Nanobody mutations against a cadherin-like domain

An aspartate lies on a strand of our target, a charged residue in a patch otherwise rich in threonine, valine and glycine. The target is a cadherin-like domain-containing protein from Flavobacteriaceae, and the sequence may cover just one domain of it. Our binder is a nanobody of 121 residues.

Target sequence: MTVTPVTDDLEDLDENLTTSEDVTLTGDLFDNLTDADSSSHTLTGATVDANGDGTATVLPLGVATALTDAAGNPIGDITVNADGSFEFDPAPNYNGPVPTVGYDIVDNNDPTDVDSSMLDITVTPVTDDLEDFR

Starting nanobody: QVQLQESGGGLVQPGGSLRLSCAASGRTEGIFLMSWFRQAPGKEREFVATADWDGKITFYADSVQGRFTVSRDNAKNTVYLQMNSLKPEDTAVYYCAIRKPFSERGEYDYWGQGTQVTVSS

Modelled complex:
């Protein structure tokens, strides 16, 4: 039996991650790696359009980076780490899409086995009573 | 469009050291894995070392671990390979390569023309 890797990671919105207005989102970008990559991994680089100008630039790993739209309105702060963890803190009252984070992952046991993926986040408005949020 | 220019190769005796450089020009912003590969005559090209954009994350082939060090000088858009304790089996043409985000799995987008390293007694 041959196990065929599925490289359709987070970049295809299989986790089209969503958070509520004013709620920090955390996660692990390695959760949906293919089973063919049962080795450990390192996230080696990331990019994001941090200012809404249509150009993705380096996202420093391990550092909270402020994101804005083209008009300079705050979207939130994104932190992406080499261990695959990430955190997104929405700006106060922001809802809507977050700029796509592109990133590279390397297999620690085979450094030529490197692939790219995407993280897409949407911030939805929160109902005032929050009782449906369980 | 990225162009890569390797330099620093040469002839050295076993146990000696060399420092290779790979200068990148053109559109050099963004996240790039900058890697070194080598190819000896009659052999397949093989991985040597890699560094991420800021040089904090590095990987090495087992055959060079502990002897080679990859580093970067972002002010010069240059990656280096410090090769110590050189052995005859390190003789090869050394290539610099860059992977950009969103490349296909395992693919490197840009390659230099190579620099020859010869280790002989």
């Amino acid at each position: 039996m041959t196990v065929t890797p599925v490289t359709d990671d987070l970049e295809d919105l299989d986790e089209n991650l969503t958070t509520s207005e004013d709620v920090t989102l955390t996660g692990d970008l390695f959760d949906n790696l293919t089973d063919a990559d049962s080795s450990s991994h390192t996230l080696t680089g990331a990019t994001v359009d941090a200012n809404g100008d249509g150009t993705a630039t380096v996202l420093p790993l391990g550092v909270a980076t402020a994101l804005t739209d083209a008009a300079g309105n705050p979207i939130g702060d994104i932190t992406v780490n080499a261990d695959g963890s990430f955190e997104f803190d929405p700006a106060p009252n922001y809802n809507g899409p977050v700029p796509t984070v592109g990133y590279d992952i390397v297999d620690n046991n085979d450094p030529t086995d490197v692939d790219s993926s995407m993280l897409d986040i949407t911030v939805t408005p929160v109902t005032d009573d929050l009782e449906d949020f369980r | 469009q990225v162009q890569l220019q390797e330099s620093g190769g040469g002839l050295v005796q076993p146990g000696g050291s060399l420092r290779l450089s790979c200068a990148a020009s053109g559109r050099t912003e963004g996240i790039f894995l900058m890697s070194w590969f080598r190819q000896a005559p009659g052999k397949e090209r093989e991985f040597v070392a890699t560094a991420d954009w800021d040089g904090k994350i590095t990987f090495y082939a087992d055959s060079v671990q502990g002897r080679f060090t990859v580093s970067r000088d972002n002010a010069k858009n240059t990656v280096y390979l410090q090769m110590n304790s050189l052995k005859p089996e390190d003789t090869a043409v050394y290539y610099c390569a860059i992977r950009k985000p969103f490349s296909e799995r395992g693919e490197y987008d840009y390659w230099g023309q190579g620099t020859q390293v010869t280790v002989s007694s």

All the structures and effects we discuss come from computation on modelled interfaces, and none from experiment. Residues are numbered sequentially along each chain, without an antibody numbering scheme.

That aspartate is target D104, and it starts out paired with R99 in the nanobody's CDR3. The rest of CDR3 runs along the target from D113 to M118. CDR2 covers target T42, T44 and V58, while framework F37 and F47 rest against the target loop that holds P111 and T112. We compare each variant with the parent sequence, meaning the best design so far.

Variant 1. With I31H+R105F, predicted binding is greatly reduced. In the parent, binder R105 in CDR3 forms a salt bridge with target D113 and lies against D115, while I31 in CDR1 makes no lasting contact. Phenylalanine offers those acidic residues neither a charge nor a hydrogen bond, which may matter. But the variant cannot be placed reliably on the target, and we cannot tell which mutation is responsible. Both are dropped.

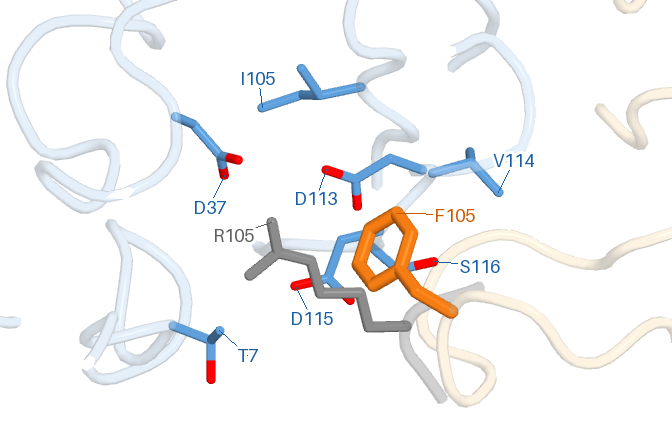
R105F near target D113, V114 and D115, with the variant laid onto the parent's pose, the old side chain in gray, the new one in orange and target residues in blue. In every panel, a dashed line is a polar contact in that particular model; the text follows the consensus of the predictions, so the two can differ.

Variant 2. R99V is predicted to weaken binding. The binder's arginine does several jobs: it pairs with target D104, hydrogen bonds to S116 and lies along V114 and D115. Valine is short and nonpolar, so it presumably loses both the reach and the polar bonds, although the modelled complex is too uncertain to show this. We keep the arginine.

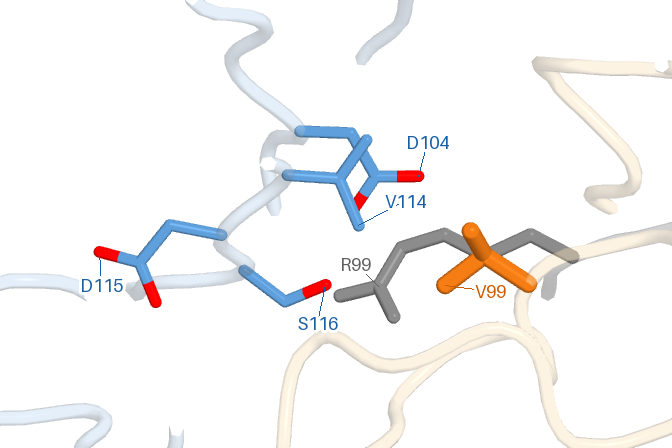
R99V beside target D104, V114, D115 and S116.

Variant 3. F102M+Y108E, both in CDR3, is predicted to weaken binding sharply. The ring of binder F102 normally sits against target G102 and M118, and its backbone hydrogen bonds to S116. Binder Y108 only grazes target P111. A flexible methionine may fill the ring's place poorly, and a glutamate may be unwelcome on so acidic a target. With no dependable arrangement to inspect, we cannot separate these possibilities, and the parent stands.

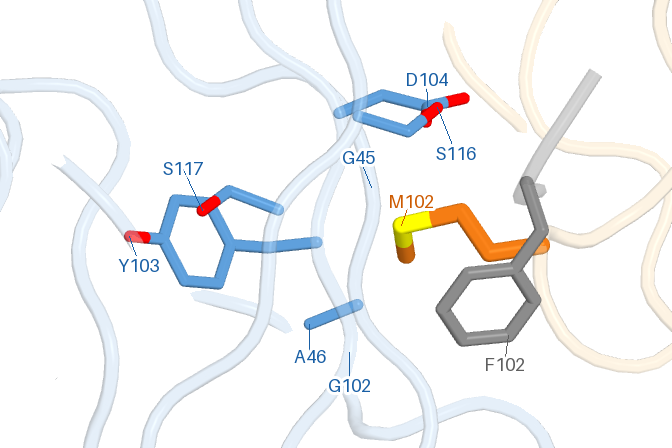
F102M with target G102, Y103, D104 and S116 nearby.

Variant 4. For G106A, predicted binding is reduced. Binder G106 in CDR3 makes a hydrogen bond from its own backbone to the backbone of target V114. Alanine has the same bonding groups, but its methyl takes up room and restricts the shapes a loop can adopt. We might infer that this close approach needs glycine, though the variant has no trustworthy placement to confirm it. The glycine stays.

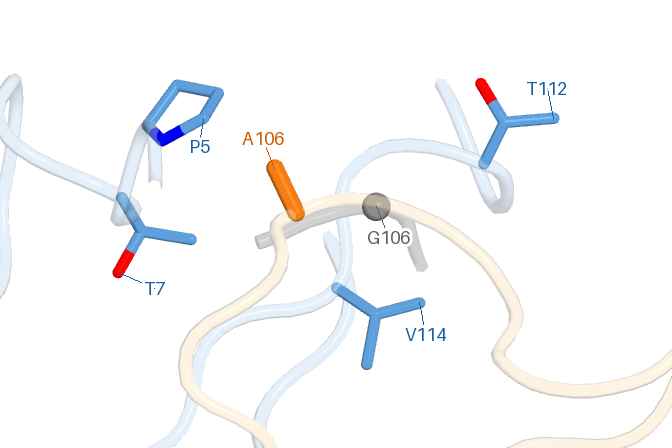
G106A next to target T112 and V114.

Variant 5. Next is F59Y+S103H, and predicted binding falls steeply. Binder F59 in CDR2 nestles among target T42, V106, N108 and P111, whereas binder S103 in CDR3 just brushes target D115 and S116. An added hydroxyl could crowd the phenylalanine's niche, or the histidine could disturb CDR3. The model does not settle on a binding mode, so the cause remains open and neither mutation is retained.

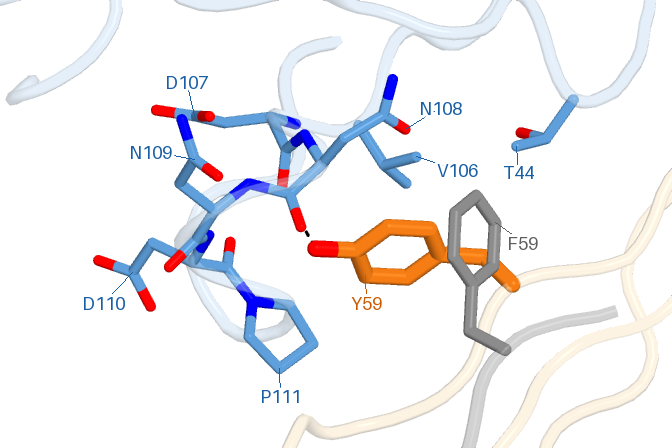
F59Y among target V106, N108 and P111.

Variant 6. S103P, on its own, is predicted to weaken binding greatly. The binder serine's faint contacts with target D115 and S116 do not explain such a loss, and the variant yields no reliable complex. Proline removes a backbone NH and constrains the chain, so one possibility is that this position helps CDR3 hold its shape. We stay with serine.

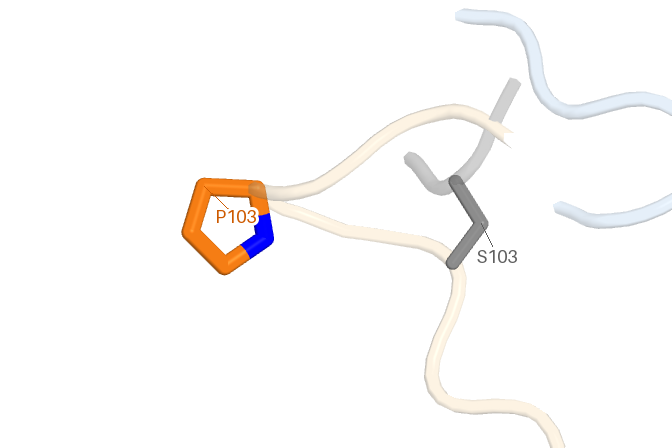
S103P with the variant laid onto the parent's pose, where no target residue is close enough to be drawn.

Variant 7. With P101S, predicted binding is much reduced. Binder P101 in CDR3 only skims target T47, D104 and S116, so again the contacts tell us little, and the new placement is uncertain. This proline lies between binder R99 and F102, and its rigidity may help present both to the target. The parent is unchanged.

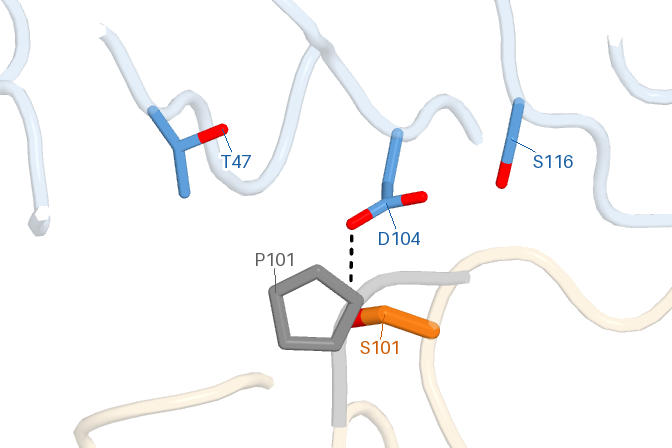
P101S near target T47, D104 and S116.

Variant 8. D52S+R99Y is predicted to weaken binding. In CDR2, the serine touches target T44 just as the aspartate did. Binder Y99 still reaches target V114 and hydrogen bonds to S116, now also through that residue's backbone, but the salt bridge to D104 is gone. Binder P101 moves against target D104, while binder R105 loses its hold on target D113 and D115, and binder G106 loses its backbone bond to target V114. This suggests a loosened CDR3, although we cannot assign the loss to one mutation. We discard the pair.

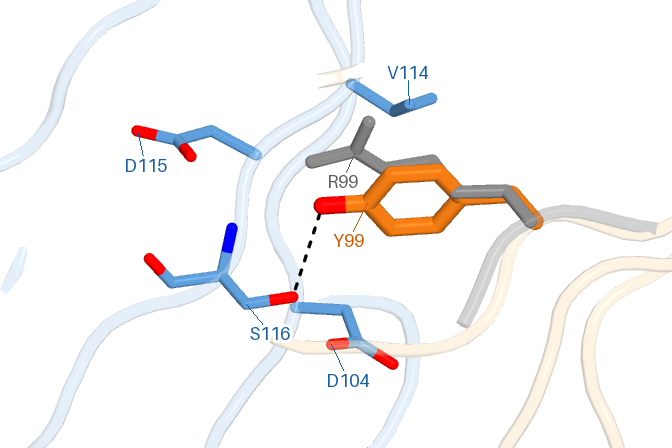
R99Y beside target D104, V114 and S116, with the old binder laid onto the new pose.

Variant 9. L33I+S103R reduces predicted binding by a wide margin. Binder L33 in CDR1 spans target T44 and V114, and isoleucine, which branches closer to the backbone, may fit differently between them. Arginine puts a long, charged side chain where binder S103 had hardly any contact. No convincing complex emerges to favor either explanation, and we carry neither mutation forward.

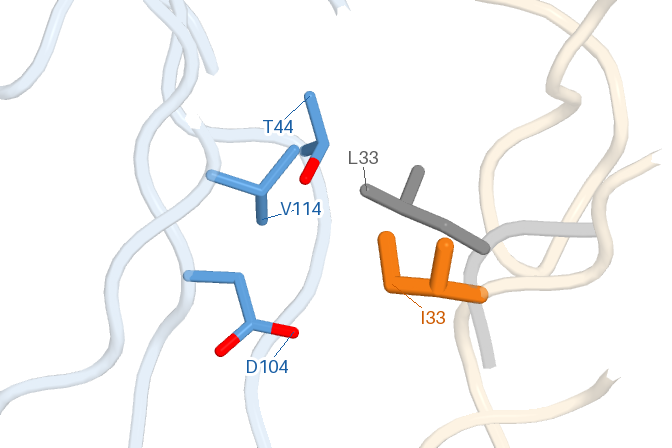
L33I near target T44, D104 and V114.

Variant 10. R99P is predicted to weaken binding severely. Proline cannot reproduce the arginine's salt bridge to target D104 or its hydrogen bond to S116, and it may also bend the start of CDR3. This is inference, since the variant's position on the target is unresolved, but it agrees with the valine and tyrosine variants. Binder R99 remains.

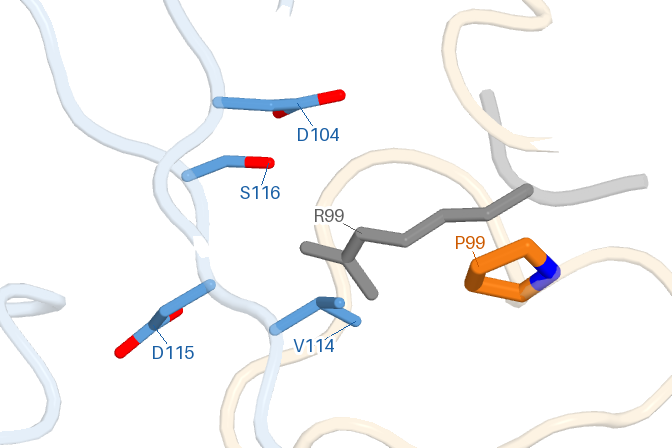
R99P beside target D104, V114, D115 and S116.

Variant 11. With F102S alone, predicted binding is reduced. The binder's serine makes only a glancing contact with target S116, giving up the backbone hydrogen bond there and the ring's contacts with target G102 and M118. Binder W53 gains a contact with target P60, but the bonds from binder R105 to target D113 and from binder G106 to target V114 disappear. A glycine leaves open surface that a flat ring can cover, and covering it seems to steady the rest of CDR3. We keep the phenylalanine.

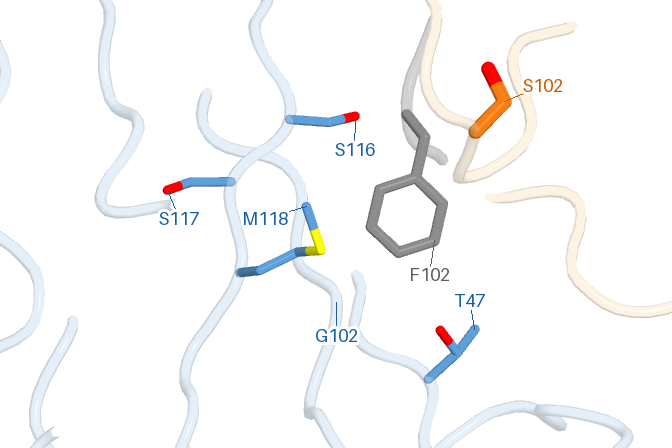
F102S near target G102, S116 and M118.

Variant 12. R105Y is predicted to strengthen binding. The salt bridge to target D113 becomes a hydrogen bond, and the binder's new ring lies across D113, V114 and D115. Over in CDR2, W53 gains a backbone bond to target T44 and contacts with G45 and P60. So this position apparently needs no positive charge, and a broad ring with a polar tip suits it. The phenylalanine of variant 1 lacked that tip, but it came with I31H, so we have no clean test of the hydroxyl. This variant becomes the parent sequence.

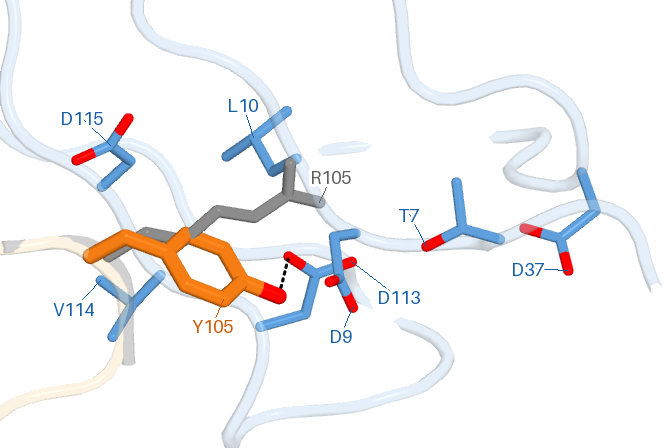
R105Y near target D9, L10, D113, V114 and D115.

Variant 13. For D52N+W53Y, both in CDR2, predicted binding is improved. Binder N52 keeps the contact with target T44 and adds a hydrogen bond to its backbone, plausibly because an amide can donate where a carboxylate cannot. Binder Y53 gives up the tryptophan's contacts with target T44 and G45, including the backbone bond, but stays against V58, P60 and L61 and hydrogen bonds to the backbone of L61. Binder I57 now touches target T44, and binder L33 leaves it. The new bonds and the removal of a negative charge may all help, and credit belongs to the pair. Both mutations enter the parent sequence.

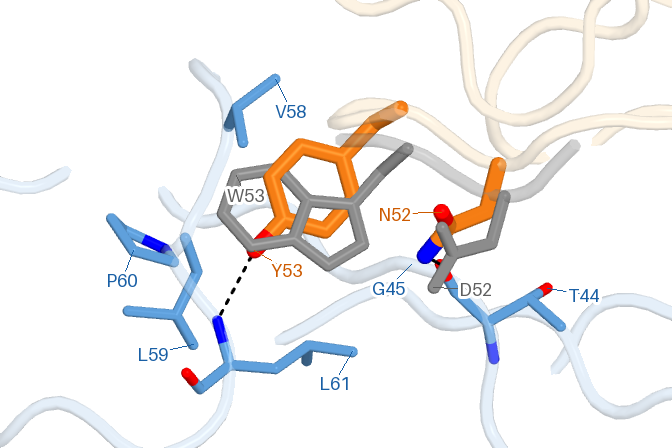
D52N+W53Y beside target T44, G45, V58, P60 and L61.

Variant 14. R99L+S103L is predicted to weaken binding considerably. The nanobody shifts on the target, and binder L99 ends up against T112, without the arginine's bonds to D104 and S116. Binder L103 finds no stable partner. Binder L33 and F37 regain target T44 and T112, respectively, but binder P101 leaves target T47, and binder Y105 loses target L10 and its hydrogen bond to D113. Both positions have been sensitive in earlier variants, so either mutation could contribute. We return to the parent.

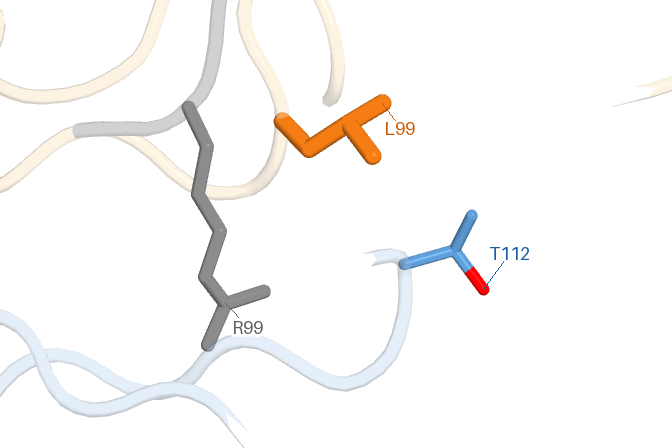
R99L near target T112, with the old binder laid onto the new pose.

Variant 15. G30L is predicted to strengthen binding. In the parent, this CDR1 glycine scarcely reaches target V58. Leucine extends to lie against both T57 and V58 in that target loop, probably covering nonpolar surface that glycine left exposed. We adopt the mutation.

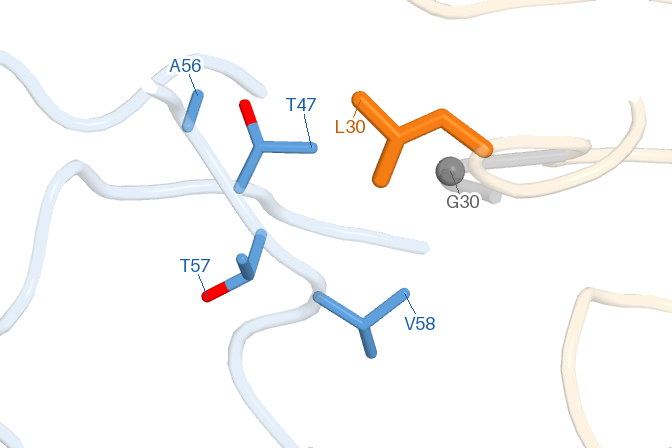
G30L near target A56, T57 and V58.

The best design overall is therefore G30L+D52N+W53Y+R105Y. Its predicted binding is greatly improved over the start, and its interface is modelled with confidence.

Final nanobody: QVQLQESGGGLVQPGGSLRLSCAASGRTELIFLMSWFRQAPGKEREFVATANYDGKITFYADSVQGRFTVSRDNAKNTVYLQMNSLKPEDTAVYYCAIRKPFSEYGEYDYWGQGTQVTVSS

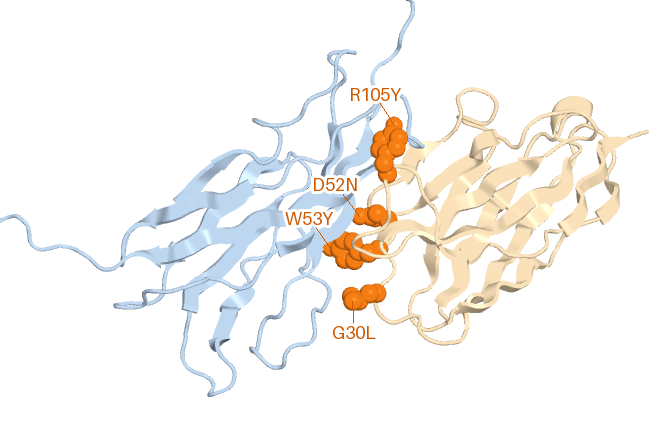
The final complex, with the target in pale blue, the binder in pale orange and the side chains that differ from the start as orange spheres.

So what does this target want from a binder? In CDR3, the predictions favor arginine at 99 to bridge target D104 and S116, phenylalanine at 102 over target G102 and M118, and glycine at 106 against the backbone of target V114. At binder position 105 they favor tyrosine, which in the final model lies across target D113 to D115 and hydrogen bonds to D9 and D113.

In the other loops, they favor leucine at binder position 30 against target T57 and V58, along with the pair N52 and Y53, which bond to the target backbone at T44 and L61. Binder F32 covers target G45 to T47, Y103 and D104, binder I57 and F59 flank target T42, and binder F47 meets target P111 and T112. None of those side chains is tested alone, so their roles rest on the modelled contacts.

The predictions argue against uncharged replacements for binder R99, against shrinking F102 and against adding a side chain at G106. They also favor leaving binder P101 and S103 in place, since even lightly touching residues may shape the loop. The predicted gains come from preserving that CDR3 core and adding nonpolar contacts and hydrogen bonds around it.